User: The target is an MmcQ-like protein from Bacillota.

Target sequence: MLELRQYCLDKKGAAEDFPFGEDIHVMKVGGKMFALLATGENGLQISLKCEPDLAETLRFQYQAIKPGYHLNKRHWNTVEVDGTVPEQELLSQIDLSYHLVFKGLPKAKQQLIHS

Starting minibinder: SEDEEEFEELLEEFMEKMEKVFGKLYKEMEEEDYDDEEYDDLFNAALGITMDVAIAKNPAYKKFKKRILKIVYKAMRKEFKEVQKEIKRERRRQ

A model of the two together, with the target as the first chain:
């Protein structure tokens, strides 16, 4: 397991959950998923929320970035962690996913998390 | 046949995995206020991701993936929607 798990958990209000069983790590903010880490057929993968236009651009730019496996493909990408996507890009996509999910929370929850 | 016996064993095993996953999801659905699109995401993720993990641990699932997913989707989609309706009804009473 890369330090990607820890990077997610270092975000303010982040929590780890296992709604799909112990082998699938779901990172949540305000009770909503912003990252999903799993080891699948092709190795480690991380699924992240993204704006539709940017999600499509990233899929075009990187072969290891696919439409979200089993998720809304308009709003989710899955990144196969095979070394071809630079670490900085991966961390940036985690930051973006966290931000999107956080900004979608009720304002009262947002204030609680950042208070 | 041997293939059908293997299929039935894997289907039964996968149904047990899905029962555990959905048990946790139903608890989460009671605790968090999700919209309809988010509920659909949870259902689809539960089904697909659990199968991906099952294949990683036992490649024999790969041969039966489509058959198993079709059966499990039909069996669990109706129940999932009924739970969603009941949660919404309970919230309106409160």
């Amino acid at each position: 397991m890369l330090e990607l798990r820890q990077y997610c958990l270092d975000k303010k209000g982040a929590a780890e959950d296992f709604p799909f069983g112990e082998d699938i790590h779901v990172m949540k903010v305000g009770g909503k998923m912003f990252a999903l880490l799993a080891t699948g057929e092709n190795g480690l993968q991380i699924s992240l929320k993204c704006e539709p236009d940017l999600a499509e651009t990233l899929r075009f730019q990187y072969q290891a970035i696919k439409p979200g496996y089993h998720l809304n493909k308009r709003h989710w990408n899955t990144v196969e962690v095979d070394g071809t996507v630079p670490e900085q890009e991966l961390l940036s996509q985690i930051d973006l996913s966290y931000h999107l999910v956080f900004k979608g929370l009720p304002k009262a929850k947002q204030q609680l998390i950042h208070s | 046949s041997e293939d059908e016996e293997e299929f039935e064993e894997l289907l039964e095993e996968f149904m047990e995995k899905m029962e555990k996953v959905f048990g946790k999801l139903y608890k989460e659905m009671e605790e968090e206020d999700y919209d309809d699109e988010e509920y659909d995401d949870l259902f689809n993720a539960a089904l697909g991701i659990t199968m991906d993990v099952a294949i990683a641990k036992n490649p024999a699932y790969k041969k039966f993936k489509k058959r198993i997913l079709k059966i499990v989707y039909k069996a669990m989609r109706k129940e999932f929607k009924e739970v969603q309706k009941e949660i919404k009804r309970e919230r309106r009473r409160q």

Reply: All structures here are modeled, so every effect on binding is a prediction rather than a measurement.

User: What does K24->R do in the binder's first helix?

Reply: It is predicted to leave binding about the same. Arginine keeps the lysine's contact with target P19 and adds a salt bridge to target D17. Elsewhere, binder E37 loses its salt bridge with target R74, which may offset the gain. The starting design remains the parent.

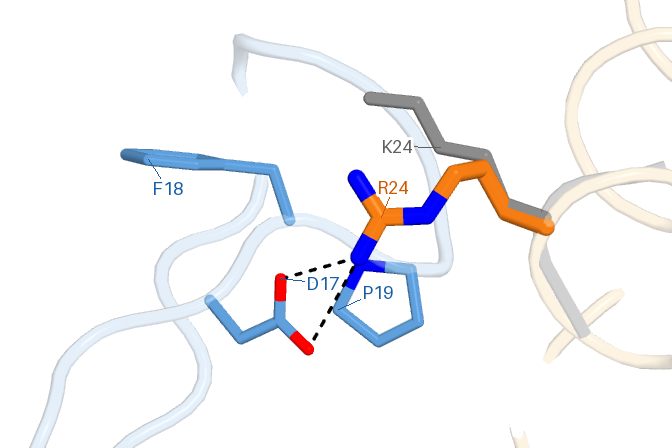
K24->R beside target D17, F18 and P19, with the old side chain gray, the new one orange and target residues blue. Each close-up shows one of several predicted models, with close polar atoms joined by dashes; a bond that most other predictions lack is treated as absent in the text.

User: What about E32->D, in the loop after that helix?

Reply: Predicted binding hardly changes, and the parent stays. The shorter acid still rests against target G31 and pairs with target K109. The binder's E37 loses target R74 and its I49 loses target L36, apparently at little cost.

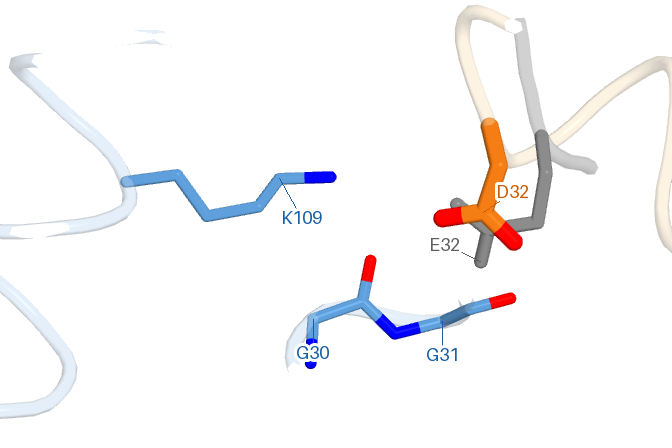
E32->D with target G30, G31 and K109.

User: And reversing the charge with E32->R?

Reply: This mutant is predicted to bind worse and is dropped. Its placement is too uncertain to read contacts from. The glutamate pairs with target K109, so an arginine would plausibly be repelled there.

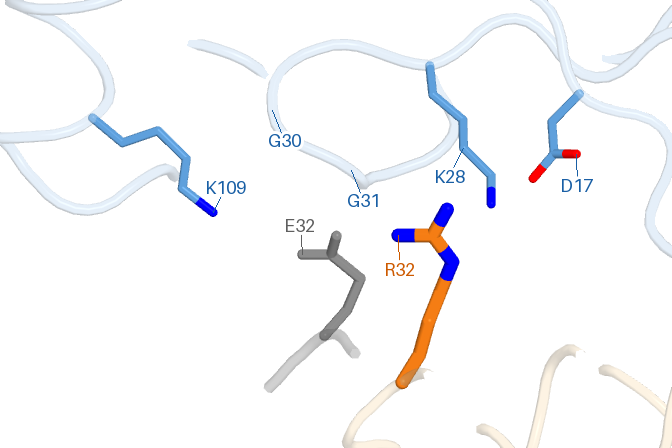
E32->R with target D17, K28, G30, G31 and K109.

User: How does A46->E/V53->T fare in the second helix?

Reply: The pair is predicted to impair binding severely, and is not kept. In the parent, A46 lies against target F20 and V53 against target I24. The mutant has no reliable modeled arrangement. Both substitutions bring polar groups to hydrophobic contacts, a likely cost, but their effects cannot be separated.

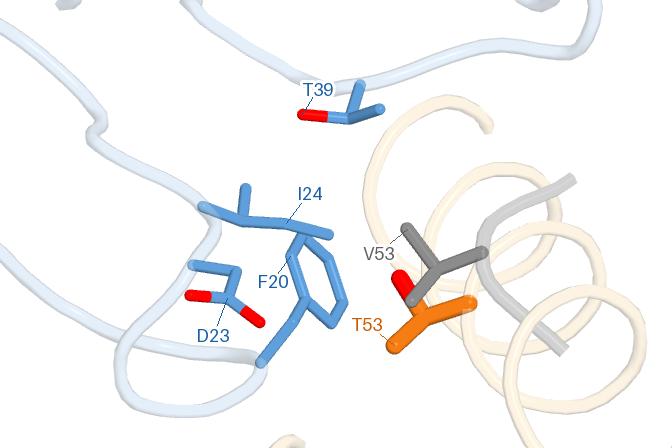
V53->T with target F20, D23, I24 and T39.

User: What happens with I49->L, in the same helix?

Reply: It is predicted to improve binding and becomes the parent. Isoleucine contacts target I24, L36 and H70, whereas leucine trades L36 for F20. Branching farther from the backbone may suit this hydrophobic patch better. Binder D41 also gains contact with target L71 and a hydrogen bond to the backbone of target N72, while binder E37 settles against N72 and loses target R74.

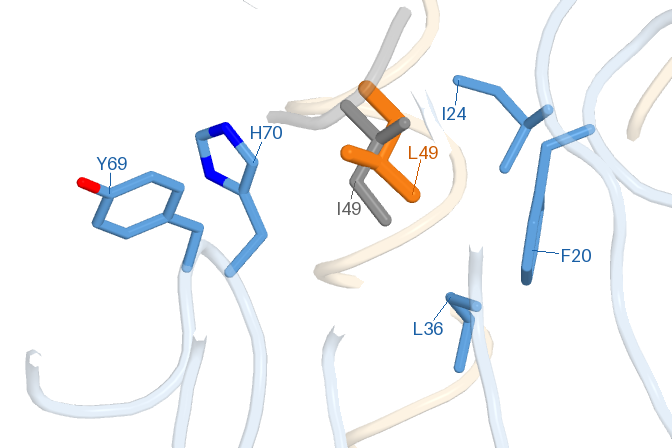
I49->L with target F20, I24, L36, Y69 and H70.

User: Next is D33->A/E38->P, in the loop and early second helix.

Reply: The mutant is predicted to bind far worse, so the parent stands. Both original residues hold target K32, D33 through a backbone hydrogen bond and E38 through packing and a salt bridge. The new complex cannot be modeled with confidence. Proline removes that bridge's acid and may distort the helix, though the alanine could also contribute.

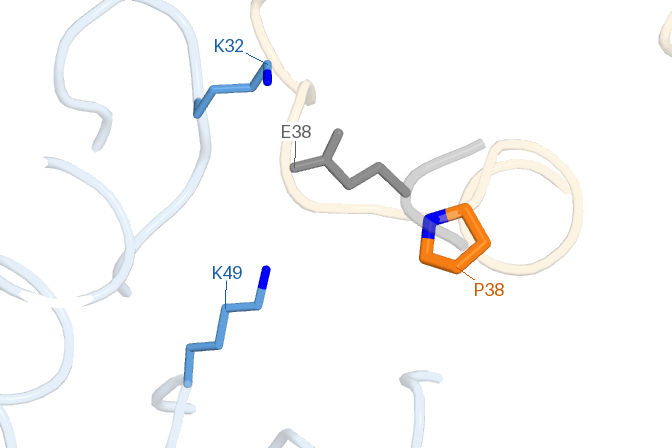
E38->P, laid onto the parent's pose, with target K32 and K49.

User: What does K24->R do now that L49 is present?

Reply: No real change in binding is predicted. The lysine only grazes target F18 and P19 in this parent, while arginine donates a hydrogen bond to the F18 backbone. That bond seems to add little, and K24 stays.

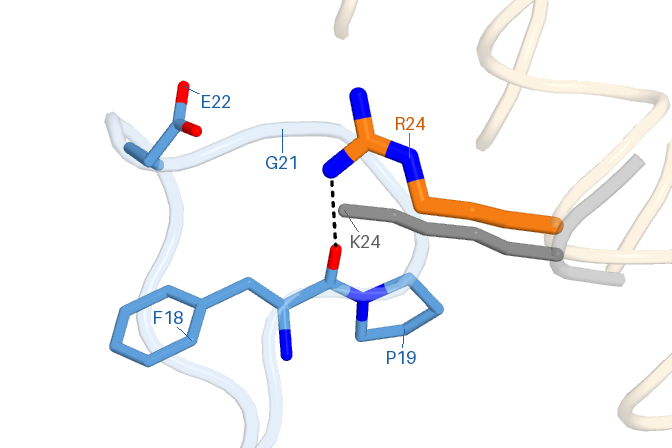
K24->R with target F18, P19, G21 and E22.

User: And A46->G/I55->A, both in the second helix?

Reply: This mutant is predicted to bind better, and both substitutions are carried forward. Glycine only brushes target F20, where alanine sits against it, and position 55 has no lasting target contact before or after. Binder V53 also loses contact with target D23. The contacts do not explain the gain, and neither substitution can be credited alone.

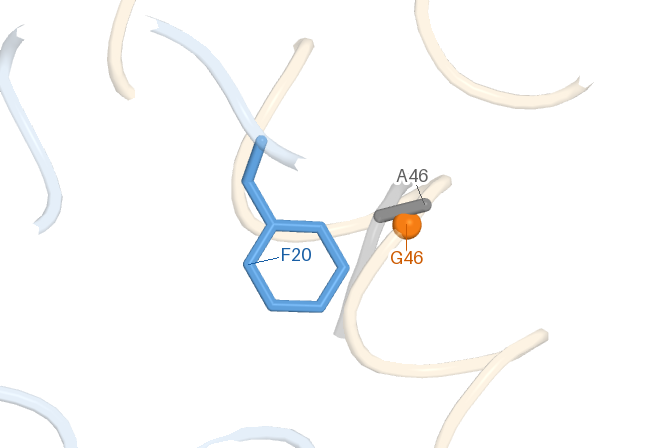
A46->G with target F20.

User: What about K57->R, farther along that helix?

Reply: Binding is predicted to stay much the same, so K57 remains. Lysine forms a salt bridge with target D23, and arginine bridges both D23 and E22. Extra charge pairing at an edge may be worth little because water competes for those groups.

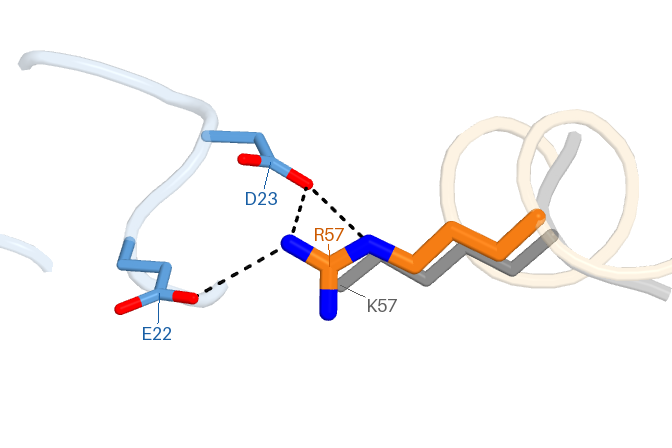
K57->R with target E22 and D23.

User: Back in the first helix, what does L25->Q do?

Reply: It is predicted to impair binding sharply and is discarded. Leucine presses against the ring of target F20, while glutamine scarcely reaches it. A polar amide is probably a poor replacement for the hydrocarbon covering that ring.

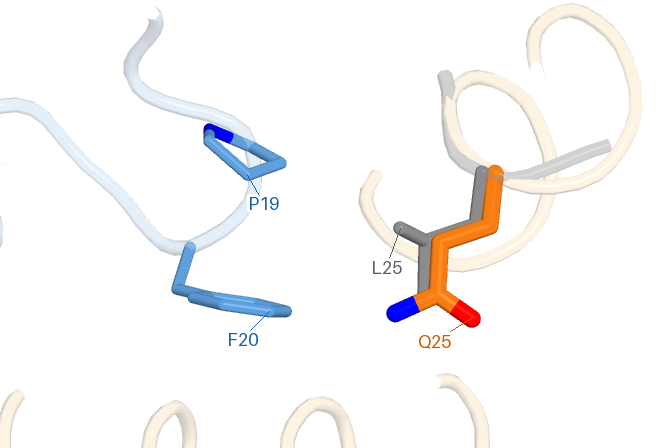
L25->Q with target P19 and F20.

User: How about L42->K, in the second helix?

Reply: The mutant is predicted to bind much worse and is set aside. Leucine lightly touches target F20 and M33, whereas lysine brings its charge near target K28, suggesting repulsion. Binder D41 loses target L71 and W76, and binder E32 loses target G31. New contacts from binder V53, A55 and A56 apparently do not compensate.

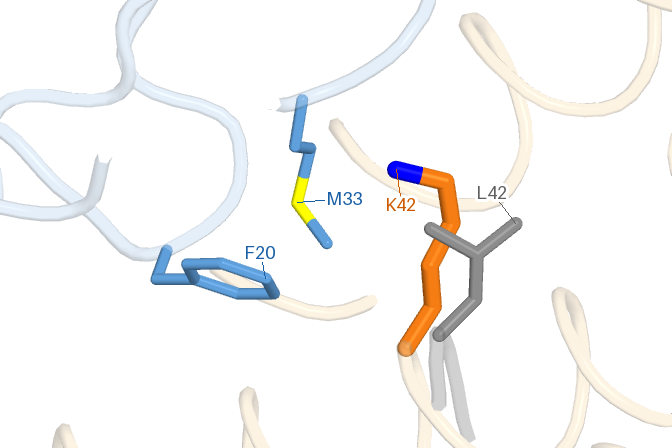
L42->K with target F20 and M33.

User: What happens with E32->R/E37->K?

Reply: Far worse binding is predicted, and the parent is unchanged. R32 still touches target G31, but loses the K109 salt bridge and sits near the like-charged target K28. E37 skims target N72 and H75, while K37 finds no steady partner. The binder's K24 also loses target D17, and its D52 loses target Y69. Added positive charge probably suits this lysine-rich region poorly, though E37->K is not tested alone.

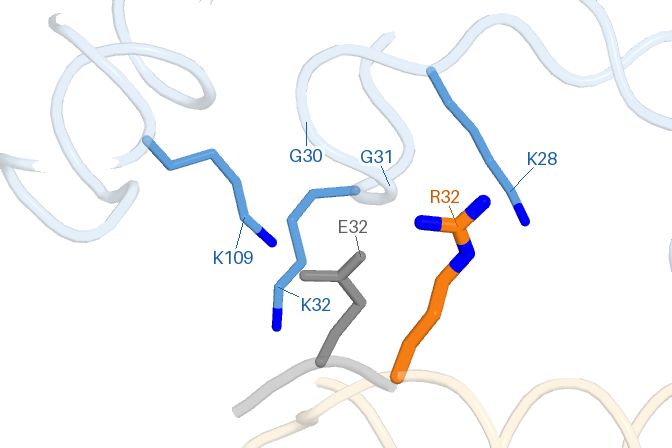
E32->R with target K28, G30, G31, K32 and K109.

User: And a neutral residue there, E32->T?

Reply: This is predicted to improve binding, making it the new parent. Threonine gives up the salt bridge with target K109 but nestles against target K32 as well as G31. An acid therefore seems dispensable here. A compact side chain may fit this target loop closely without the repulsion arginine would bring.

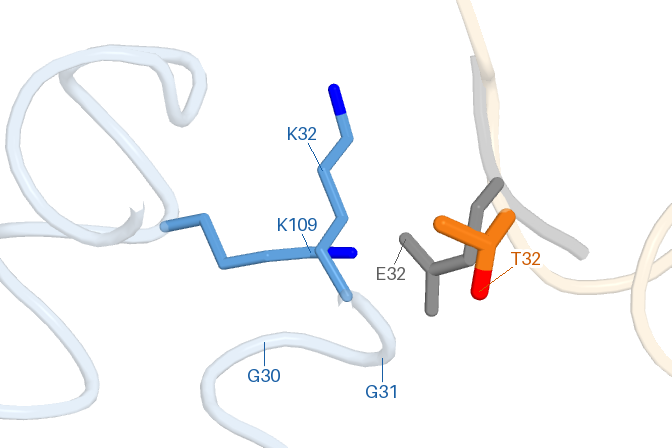
E32->T with target G30, G31, K32 and K109.

User: What does an aromatic ring do, with L42->Y?

Reply: It is predicted to bind far worse, so L42 stays. Both side chains contact target M33, and binder E37 loses its packing against target N72. That small difference hardly explains the drop. Tyrosine may be too bulky or polar for a site that, given the lysine result, seems to prefer modest hydrophobic side chains.

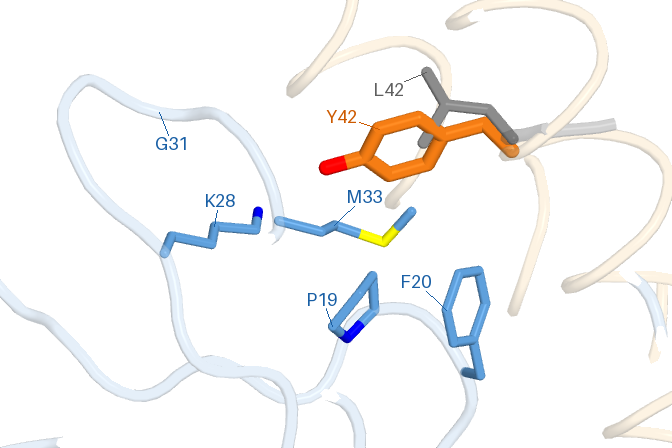
L42->Y with target P19, F20, K28, G31 and M33.

User: What about N44->G, nearby in the helix?

Reply: The substitution is predicted to impair binding and is not adopted. Either residue has only marginal contact with target H70, so the contacts offer no explanation. Glycine can loosen a helix, which might matter here, although the parent accommodates one at position 46.

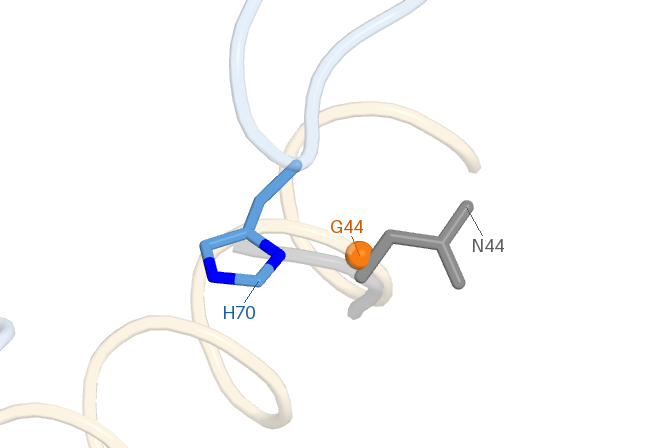
N44->G with target H70.

User: How does D52->Q fare, two helical turns later?

Reply: This mutant is predicted to bind worse, and D52 is retained. Glutamine keeps a hydrogen bond to target H70 but no longer lies snugly against it, and binder G48 loses its backbone hydrogen bond to H70. Binder K62 gains a salt bridge with target E41, seemingly too little in return. The short acid probably seats the histidine better.

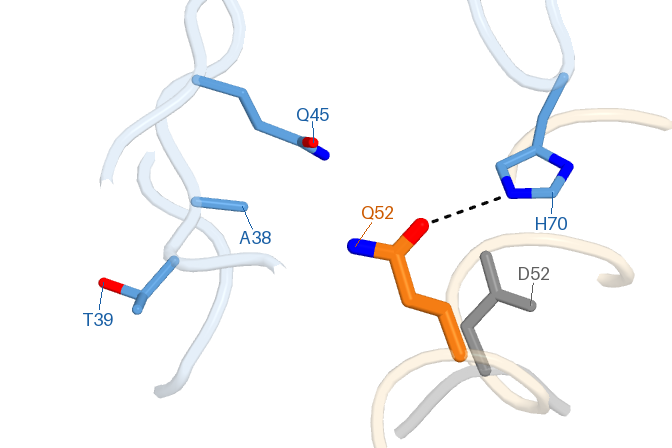
D52->Q with target A38, T39, Q45 and H70.

User: And K62->R, in the third helix?

Reply: It is predicted to make little difference to binding, and the parent stays. Neither side chain holds a steady contact with the target, and the charge is conserved.

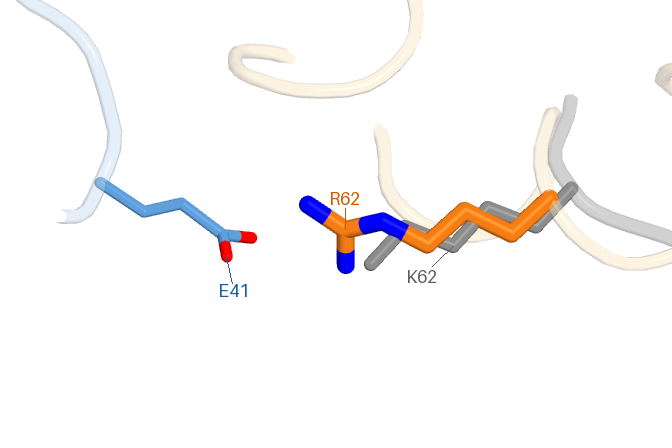
K62->R with target E41.

User: What does L42->M/A45->G do in the second helix?

Reply: The pair is predicted to bind much worse and is dropped. Methionine loses the leucine's contact with target M33 and merely grazes target F20. Glycine keeps the backbone hydrogen bond with target H70 but lacks the methyl group that meets F20. Binder K24 gains contact with target F18. Thinner hydrophobic packing is a likely cause, though either substitution could be responsible.

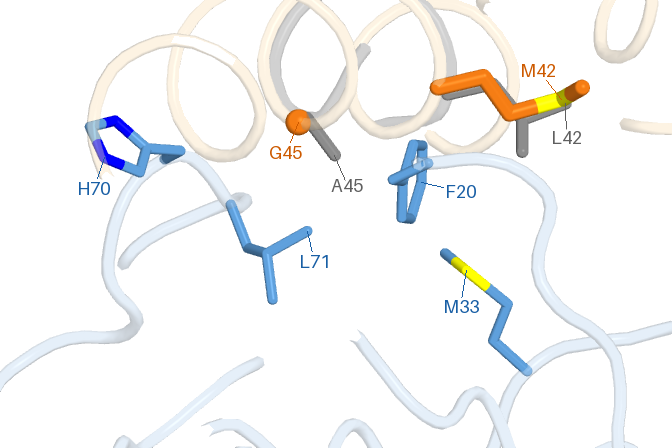
L42->M/A45->G with target F20, M33, H70 and L71.

User: What about K24->R in the current parent?

Reply: Predicted binding is again about level, so K24 stays. Both residues hydrogen bond to the backbone of target F18, and arginine exchanges contact with target P19 for a salt bridge to target D17. The two bases appear interchangeable here.

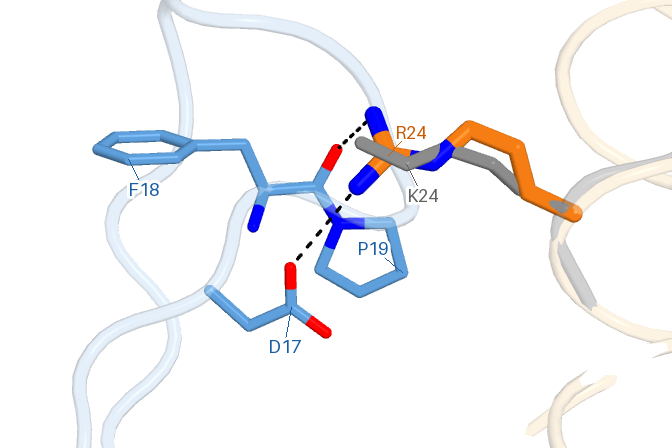
K24->R with target D17, F18 and P19.

User: Which design is best overall?

Reply: The parent carrying E32->T/A46->G/I49->L/I55->A. It is predicted to bind far better than the starting design, with a confidently modeled interface.

Final sequence: SEDEEEFEELLEEFMEKMEKVFGKLYKEMEETDYDDEEYDDLFNAGLGLTMDVAAAKNPAYKKFKKRILKIVYKAMRKEFKEVQKEIKRERRRQ

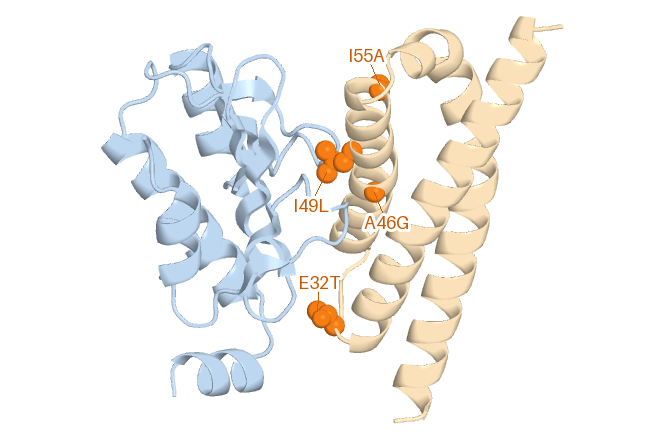
The final complex, with the target pale blue, the binder pale orange and side chains that differ from the start as orange spheres.

User: What does this target want from a binder?

Reply: The predictions favor a hydrophobic center, with binder V21, L25, A45 and L49 around target F20, L49 and V53 against target I24, and L42 against target M33. Leucine is preferred to glutamine at 25, to isoleucine at 49, and to lysine or tyrosine at 42. Glycine at 46 and alanine at 55 are favored as a pair.

Polar contacts surround that center. Target H70 is held by the backbone of binder A45 and G48 and by D52, where the short acid beats glutamine. Binder E37 and D41 hydrogen bond to target N72, H75 and W76 between them. Target G31 and K32 are met by binder T32, D33, Y34 and E38, with compact, neutral threonine the best residue tried at 32. Binder E28 pairs with target K28 and binder K57 with target D23, while arginine offers no predicted advantage at 24, 57 or 62.

The predictions argue against positive charge at binder positions 32 and 42, polar groups against target F20, and glycine at 44. Proline at 38 and glycine at 45 are also suspect, though each is seen only alongside another substitution.